Researcher: Let's begin with the surface the binder covers. The target is a bacterial PIN domain protein, and the binder is a nanobody. What does the patch look like, given these two sequences?

Target sequence: MLRVVLDTNVFVSAFLTGGIAEEVIRKWQKGKITLITTKEILLEIIGVLYRLQVSEYHIKRLIRLIHQKAKIVKPNFKVEICRDPMDNKFIECAIKGNAKVIITADKDLLIIGEYKNIIILKAKEFLEKFDKLE
Starting binder sequence: QVQLQESGGGLVQPGGSLRLSCSASGSNFFILVMGWYRQALGKQRELVANIDAFDSEEYIDSVKGRFTISRDNAKNMVYLQMNSLKPEDTAVYFCNAKAVFRGSGRGSTDYWGQGTQVTVSS

Computed backbone of the complex, before any changes:
Amino acid sequence: MLRVVLDTNVFVSAFLTGGIAEEVIRKWQKGKITLITTKEILLEIIGVLYRLQVSEYHIKRLIRLIHQKAKIVKPNFKVEICRDPMDNKFIECAIKGNAKVIITADKDLLIIGEYKNIIILKAKEFLEKFDKLE
Amino acid sequence: QVQLQESGGGLVQPGGSLRLSCSASGSNFFILVMGWYRQALGKQRELVANIDAFDSEEYIDSVKGRFTISRDNAKNMVYLQMNSLKPEDTAVYFCNAKAVFRGSGRGSTDYWGQGTQVTVSS
């Protein structure tokens, strides 16, 4: 099963606006991909959702879904390859969780393109290439 | 603003137990992480245990197996059950919460209680 990391804004966009980001989340909910994440990334997602006035009901529902269906990893190393140091956590997550893909809209991550056989894609590109990435 | 109130400290003999409590109050906040730090006389404040919004617990090695953190989400409470207490556990224990607020453009903010003294002596 394809192992995938989502950046914070892709996750947030799925909840607030839907569209392409929601289609990626739906694949995860249906068990078509394995979501790899860390405690740090999850707390960032929840913090952003709360600040953007998402209801506590939806946040608690998300927390339950993550407990049931996500793989949480704990990287014990640091990388320093991103122009924005705050983005290195997604690379660390992907390495620790042996993920094949990072899905992001962040230009600083996208400019890397690929790192240690981890492919960095926009959500639309991921969906278009999904059958080949299996 | 979040206000934290600790209780449950005191004097206890080695091998004894104490239970610390901390309540968080305020409006329009969400707690991402809540927990306990301690500061012994002449030493720096150190993490003891925390628990996050996903119920993930973290402990320093010196308290593993002896201390248990827990929370009550409905009451915004966190508890630290301290068993098999040792003289080196003597310190002021501080409640900490990392919180976010509705409508804020900022990330999380740390809040601290005033501290409660725990003394373990024979």

Modeller: It is mostly helical, with a greasy centre: the target's Leu42, Leu43, Ile46, Ile59 and Ile63. Around that lie Lys39, Tyr50, Arg51 and His67, plus a short loop, Gln53 to Ser55. Residues are numbered sequentially along each chain. Everything here, structures and outcomes alike, is computed; no binding has been measured.

In the starting model, the binder's CDR2 puts Phe54 into the greasy centre, and Asp52 and Glu58 form salt bridges with the target's Lys39. CDR1 adds Phe30 and Leu32. CDR3 runs along the target's Tyr50 and Arg51, where Arg102 also hydrogen-bonds to the backbone of Tyr50 and Val54. This design is the first incumbent.

Researcher: The first step combines Phe30→Leu in CDR1 with Phe101→Leu, Arg102→Ser and Arg106→Ser in CDR3. Would you call the result a stronger or weaker binder?

Modeller: Weaker, by prediction, so the incumbent stays. Phe30 rests against the target's Ile46, Tyr50 and Ile59, Phe101 only grazes Tyr50 and Arg51, and Arg106 bonds to Arg51 through its own backbone. The variant gives no dependable complex, so its new contacts can't be read. One likely factor is that serine is too short to replace Arg102's reach to the target's backbone, but four substitutions share the result.

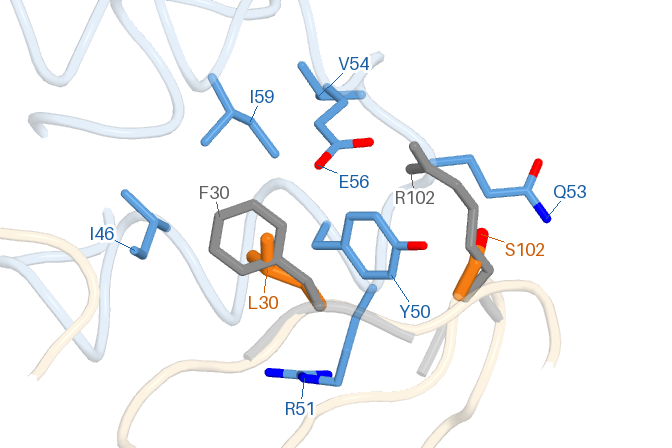
Close-up of Phe30→Leu and Arg102→Ser near the target's Ile46, Tyr50, Gln53 and Val54, with the old side chains gray, the new ones orange and the target's residues blue. The close-ups each come from a single predicted structure, whose polar contacts are dashed; the text goes by what most predictions agree on, which may be fewer bonds.

Researcher: Next, from the same incumbent: Ala53→Ile and Phe54→Gly in CDR2, with Arg102→Lys and Gly105→Asp in CDR3. Is predicted binding worse or better?

Modeller: Much worse, and the incumbent stays. Phe54 fills the space between the target's Leu42, Leu43, Ile46, Ile63 and Ile66. Glycine has no side chain to put there, which probably hurts. Ala53 and Gly105 make only slight contact in the incumbent. The new interface isn't reliably modelled, so the four effects can't be separated.

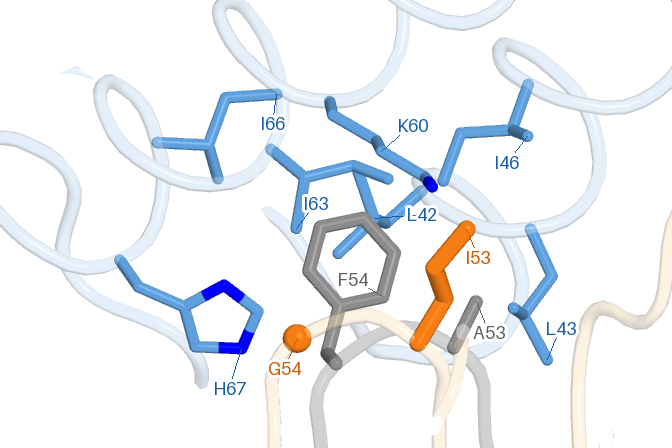
Close-up of Phe54→Gly and Ala53→Ile near the target's Leu42, Leu43, Ile46, Ile63 and Ile66.

Researcher: Now Phe54→Leu in CDR2, with Val100→Ile, Ser104→Lys and Gly105→Phe in CDR3. Choose a label: beneficial, detrimental or neutral?

Modeller: Detrimental, by prediction; the incumbent is unchanged. Leucine at 54 is still greasy, and Val100→Ile is a mild change beside the target's Gly47 and Tyr50. Ser104→Lys, however, brings a positive charge close to the target's Arg51, and that repulsion may contribute. Without a trustworthy pose, this remains a guess.

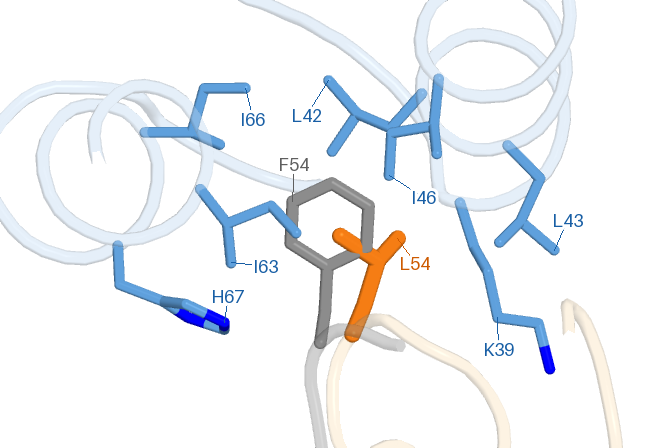
Close-up of Phe54→Leu near the target's Leu42, Leu43, Ile46, Ile63 and Ile66.

Researcher: Next, Phe54→Lys in CDR2 with Arg102→Tyr in CDR3. Is this pair neutral as far as binding goes?

Modeller: No, it's predicted to be strongly detrimental, and the incumbent holds. Lysine would bring a charge to a spot lined by the target's leucines and isoleucines, a poor match in polarity. Arg102→Tyr also removes the side chain that bonds to the backbone of Tyr50 and Val54. The variant has no reliable pose, so the blame can't be divided.

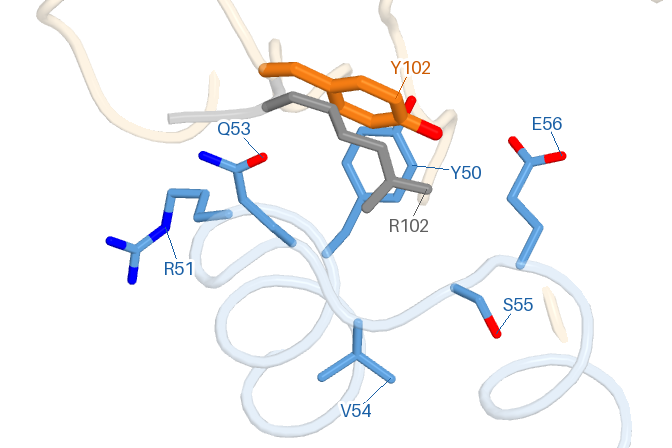
Arg102→Tyr laid onto the earlier design's pose, near the target's Tyr50, Arg51, Gln53 and Val54.

Researcher: Take Phe54→Leu again, this time with Gly105→Pro in CDR3. Stronger or weaker?

Modeller: Much stronger, by prediction, and this design becomes the incumbent. Leu54 sits against the target's Lys39, Leu42, Leu43, Ile46 and Ile63, and its backbone hydrogen-bonds to His67. Pro105 makes a backbone hydrogen bond to Arg51, where Gly105 had only brushed it. Val100 now also meets Arg51, and Arg102 reaches the backbone of Gln53. Proline's stiffness may help hold the loop in place, though neither substitution is tested alone.

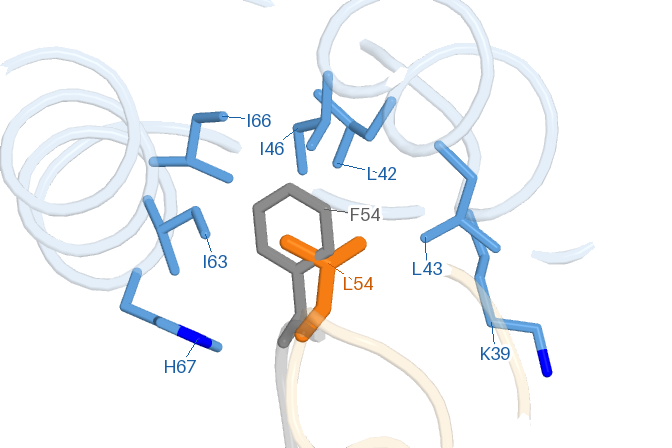
Close-up of Phe54→Leu near the target's Lys39, Leu42, Leu43, Ile46, Ile63 and His67.

Researcher: From that new incumbent, Phe101→Ile and Arg106→Leu, both in CDR3. Does predicted binding get worse or better?

Modeller: Much worse; the incumbent stays. The contacts don't explain the size of the drop. Phe101 has only light contact with the target's Tyr50 and Arg51, and Arg106 bonds to Arg51 through its backbone, which leucine also has. No dependable pose shows what changes.

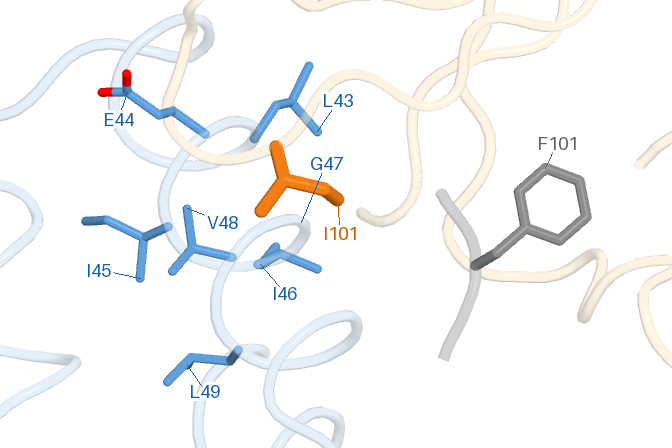
Phe101→Ile laid onto the earlier design's pose, near the target's Leu43, Ile46 and Gly47.

Researcher: Now Leu54→Phe in CDR2, restoring the starting residue, with Arg106→Ser in CDR3. Beneficial, detrimental or neutral?

Modeller: Detrimental, and by a wide predicted margin, so Leu54 and Arg106 stay. Phe54 still covers the greasy patch, gaining the target's Ile66 and His67 but losing Lys39, and it keeps its backbone bond to His67. Ser106 keeps the backbone bond to Arg51. Asp52 loses its packing against Lys39. Those shifts look too small to account for the result.

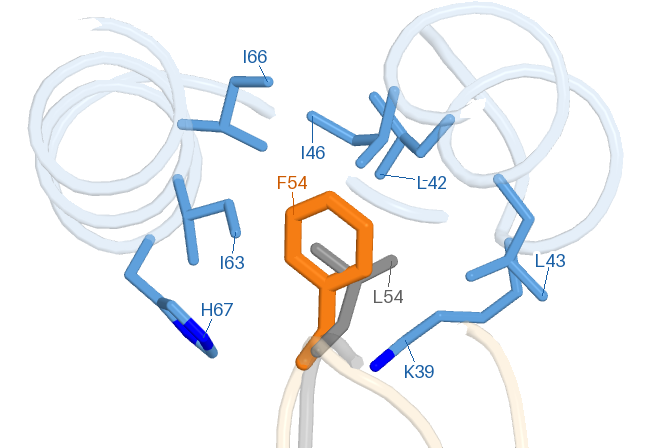
Close-up of Leu54→Phe near the target's Lys39, Leu42, Leu43, Ile46, Ile63, Ile66 and His67.

Researcher: Next, Phe30→Met in CDR1 with Pro105→Thr in CDR3. Is that a neutral change?

Modeller: Yes, neutral by prediction, and the incumbent is kept. Met30 gives up the target's Ile46, holds Tyr50 and gains Glu56. Thr105 loses proline's backbone bond to Arg51 and keeps only a light touch. Arg102 trades the backbone of Gln53 for that of Tyr50. The gains and losses may roughly cancel.

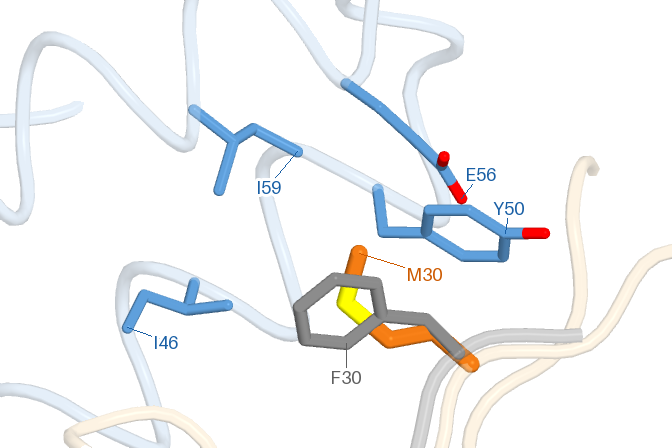
Close-up of Phe30→Met near the target's Ile46, Tyr50, Glu56 and Ile59.

Researcher: Keep Pro105, then, and combine Phe30→Met with Ala53→Ile in CDR2, and Lys98→Arg and Arg106→Glu in CDR3. Stronger or weaker?

Modeller: Stronger, by prediction, and all four substitutions carry forward in a new incumbent. Met30 lies against the target's Tyr50, Glu56 and Ile59. Ile53 now sits firmly on Ile46 and Ile63, where Ala53 had little reach; its extra greasy bulk plausibly helps. Glu106 keeps the backbone bond to Arg51, and residue 98 has no steady contact before or after. The credit can't be assigned to any one of them.

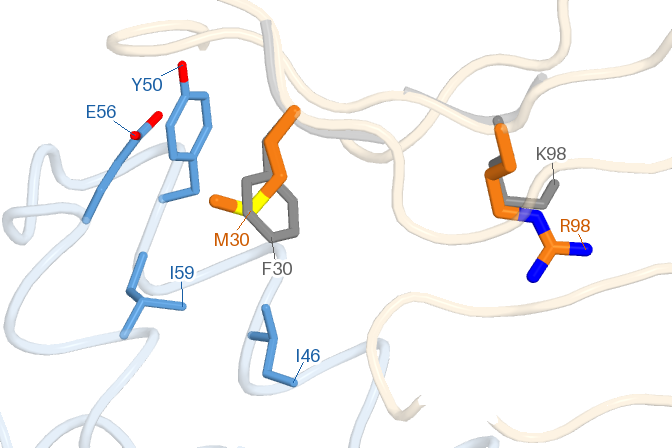
Close-up of Phe30→Met and Lys98→Arg, with the target's Ile46, Tyr50, Glu56 and Ile59.

Researcher: From there, Asn50→Tyr in the binder's CDR2 and Arg102→Leu in CDR3. Is predicted binding worse or better?

Modeller: Much worse; the incumbent remains. The new Tyr50 on the binder gains a hydrogen bond to the target's Lys39, and the binder's Glu58 picks up a salt bridge with Lys74. Leu102 still lies against the target's Tyr50 and Gln53 but loses arginine's bonds to the backbone of Gln53 and Val54. Leucine's side chain can't hydrogen-bond, a likely part of the cost.

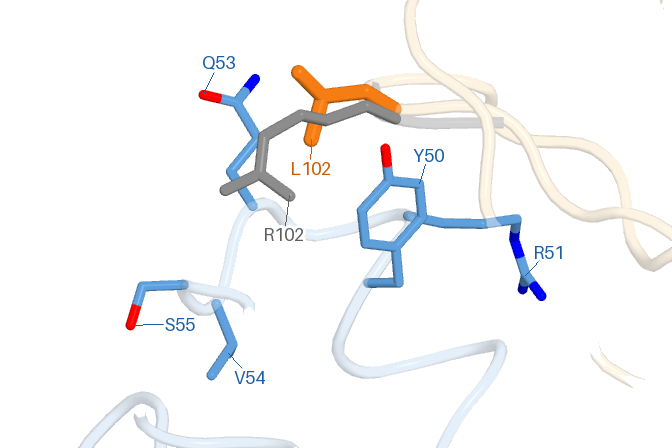
Close-up of Arg102→Leu near the target's Tyr50, Arg51, Gln53 and Val54.

Researcher: Next, Ser56→Tyr in CDR2, with Ser104→Thr, Pro105→Ala and Gly107→Leu in CDR3. Which label fits?

Modeller: Detrimental, by prediction, so the incumbent stays. Tyr56 reaches the target's Ile72, and Thr104 gains a backbone bond and closer contact at Arg51. Against that, Ala105 loses proline's backbone bond there, Val100 drops its contact with Arg51, and Arg102 swaps the backbone of Gln53 for that of Tyr50. Leu107 adds nothing beyond glycine's light touch. Losing the proline may matter, but four changes are mixed.

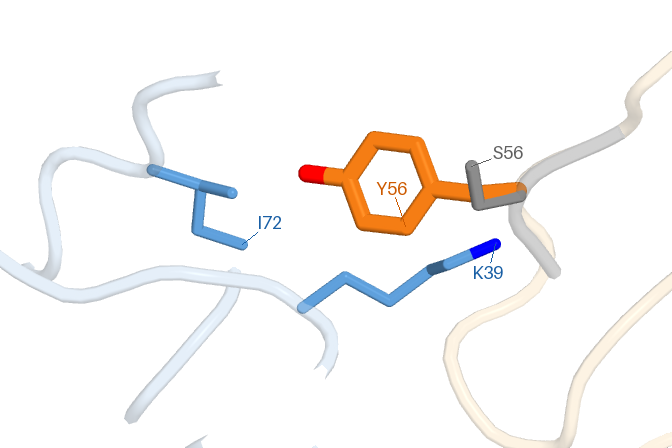
Close-up of Ser56→Tyr near the target's Lys39 and Ile72.

Researcher: Now Met30→Phe, Leu54→Met, Ser104→Arg and Glu106→Asp, spread over all three loops. Is this neutral?

Modeller: No, it's strongly detrimental in the predictions, and the incumbent is unchanged. Met54 keeps its backbone bond to His67 but shifts to Ile63, Ile66 and His67, leaving the target's Leu42, Leu43 and Ile46. That lost greasy contact is a plausible reason. Phe30 loses Ile59, while Arg104 gains a backbone bond to Arg51 and Asp106 keeps the one already there.

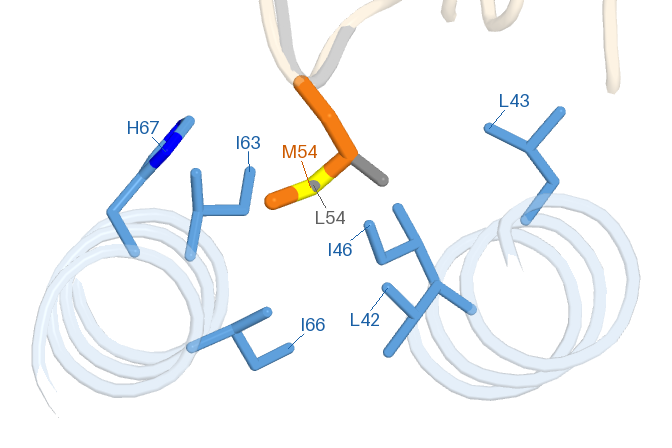
Close-up of Leu54→Met near the target's Leu42, Leu43, Ile46, Ile63, Ile66 and His67.

Researcher: Try a smaller set: Met30→Phe in CDR1 and Glu106→Arg in CDR3. Stronger or weaker?

Modeller: Weaker, by prediction; Met30 and Glu106 stay. Phe30 regains the target's Ile46 and keeps Tyr50 and Glu56, but loses Ile59. Arg106 keeps the backbone bond to Arg51. With so much contact preserved, charge is one possible reason: arginine near the target's Arg51 sets like against like, where glutamate is opposite.

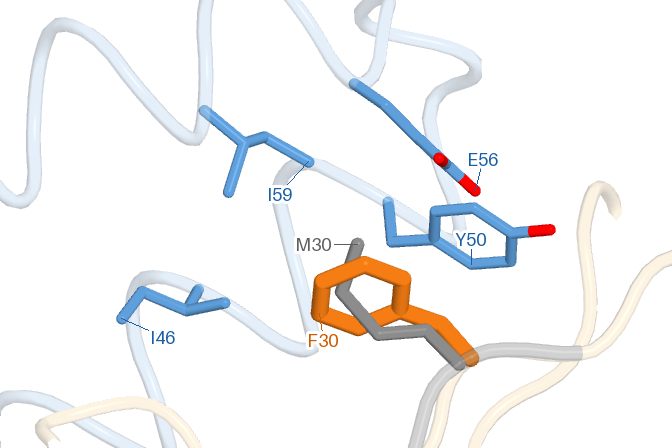
Close-up of Met30→Phe near the target's Ile46, Tyr50, Glu56 and Ile59.

Researcher: Next, Arg102→Val and Glu106→Leu, both in CDR3. Worse or better?

Modeller: Much worse, by prediction, and the incumbent holds. Val102 still meets the target's Tyr50 and Gln53, but the hydrogen bonds to the backbone of Gln53 and Val54 are gone, since valine's side chain can't form them. Leu106 keeps the backbone bond to Arg51 but drops glutamate's negative charge, so either change could contribute.

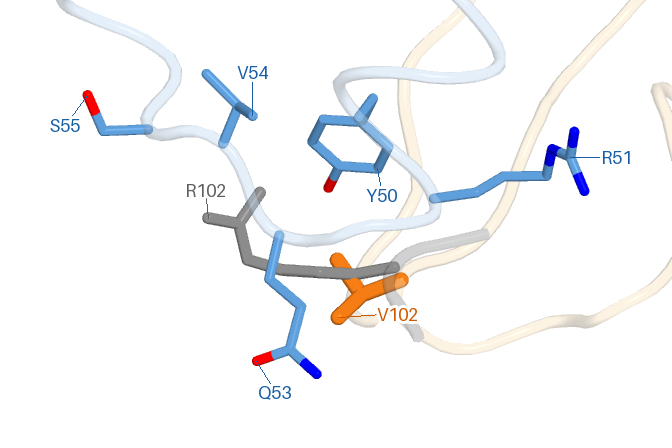
Close-up of Arg102→Val near the target's Tyr50, Arg51, Gln53 and Val54.

Researcher: Then Ile53→Leu in CDR2 with Phe101→Ser in CDR3. Beneficial, detrimental or neutral?

Modeller: Detrimental, with a large predicted loss, so the incumbent stays. Leu53 trades the target's Ile63 for Leu43 and keeps Ile46. Its neighbour Leu54 loses both Ile46 and the backbone bond to His67, and Asp52 loses its packing on Lys39. Ser101 touches Tyr50 and Arg51 as lightly as phenylalanine did. The disturbed CDR2 contacts probably matter, though the pair isn't separated.

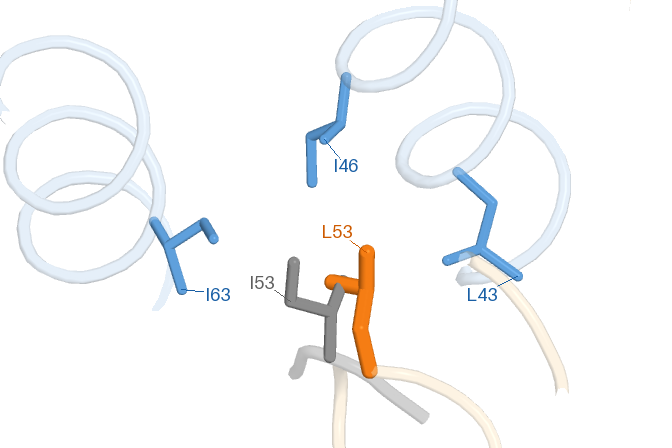
Close-up of Ile53→Leu near the target's Leu43, Ile46 and Ile63.

Researcher: And Leu54→Asn in CDR2 with Arg102→Gln in CDR3: is that neutral?

Modeller: No, it's predicted to be strongly detrimental, and the incumbent is kept. Asn54 touches only the target's His67, abandoning the greasy centre, where a polar side chain is a poor fit. Gln102 stays beside Tyr50 and Gln53 but loses the bonds to the backbone of Gln53 and Val54. Both changes plausibly hurt.

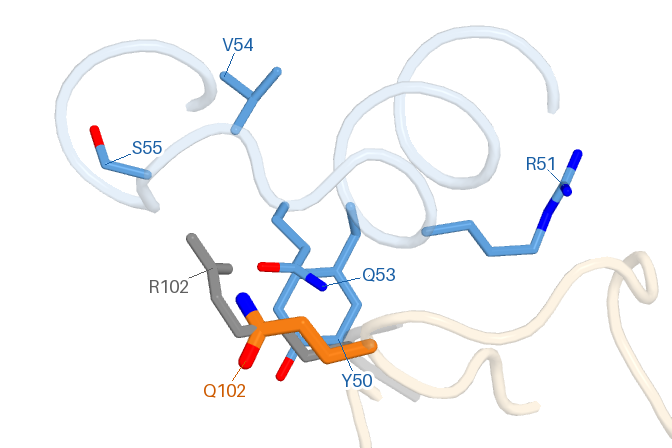
Close-up of Arg102→Gln near the target's Tyr50, Arg51, Gln53 and Val54.

Researcher: Which design is best overall, and what does this target want from a binder?

Modeller: The best is the one with Met30, Ile53, Leu54, Arg98, Pro105 and Glu106, predicted to be far stronger than the start.

Best binder sequence: QVQLQESGGGLVQPGGSLRLSCSASGSNFMILVMGWYRQALGKQRELVANIDILDSEEYIDSVKGRFTISRDNAKNMVYLQMNSLKPEDTAVYFCNARAVFRGSPEGSTDYWGQGTQVTVSS

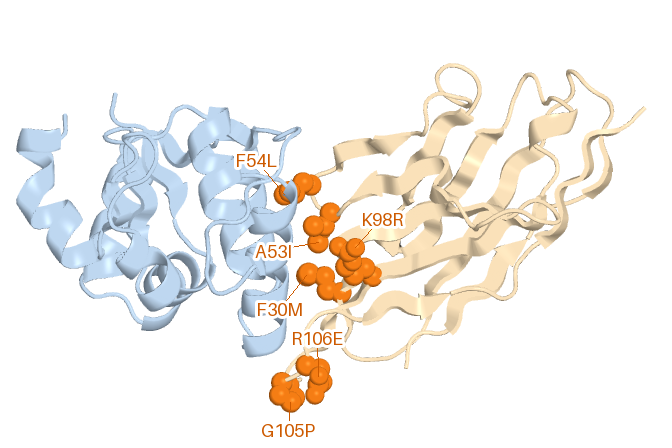
The whole final complex, with the target pale blue, the binder pale orange and the side chains that differ from the start shown as orange spheres.

Modeller: The predictions favor a greasy CDR2 tip. At 54, leucine fits best among the target's Leu42, Leu43, Ile46 and Ile63; glycine, lysine and asparagine all appear in large losses. Leucine isn't sufficient alone, since it also appears in a losing combination. Isoleucine at 53 looks useful beside Ile46 and Ile63, though it too has both won and lost in company. Asp52, never varied, supplies the negative charge for Lys39.

In CDR3, keep Arg102. Serine, lysine, tyrosine, leucine, valine and glutamine all accompany losses, and wherever the new pose is readable, the bonds to the backbone of Gln53 and Val54 are missing. Proline at 105 is favored for its backbone bond to Arg51, although threonine came out even alongside Met30. At 106 the backbone bond survives every readable change, so the preference for glutamate may rest on charge. Phe101 is best left alone, for reasons the contacts don't show.

In CDR1, methionine at 30 is modestly favored beside Tyr50, Glu56 and Ile59. Avoid polar or charged side chains at 54, and don't judge a substitution by one new contact: the tyrosines tried at 50 and 56 each gained one in a design predicted to be weaker. Every step combined substitutions, so these are leanings, not isolated effects.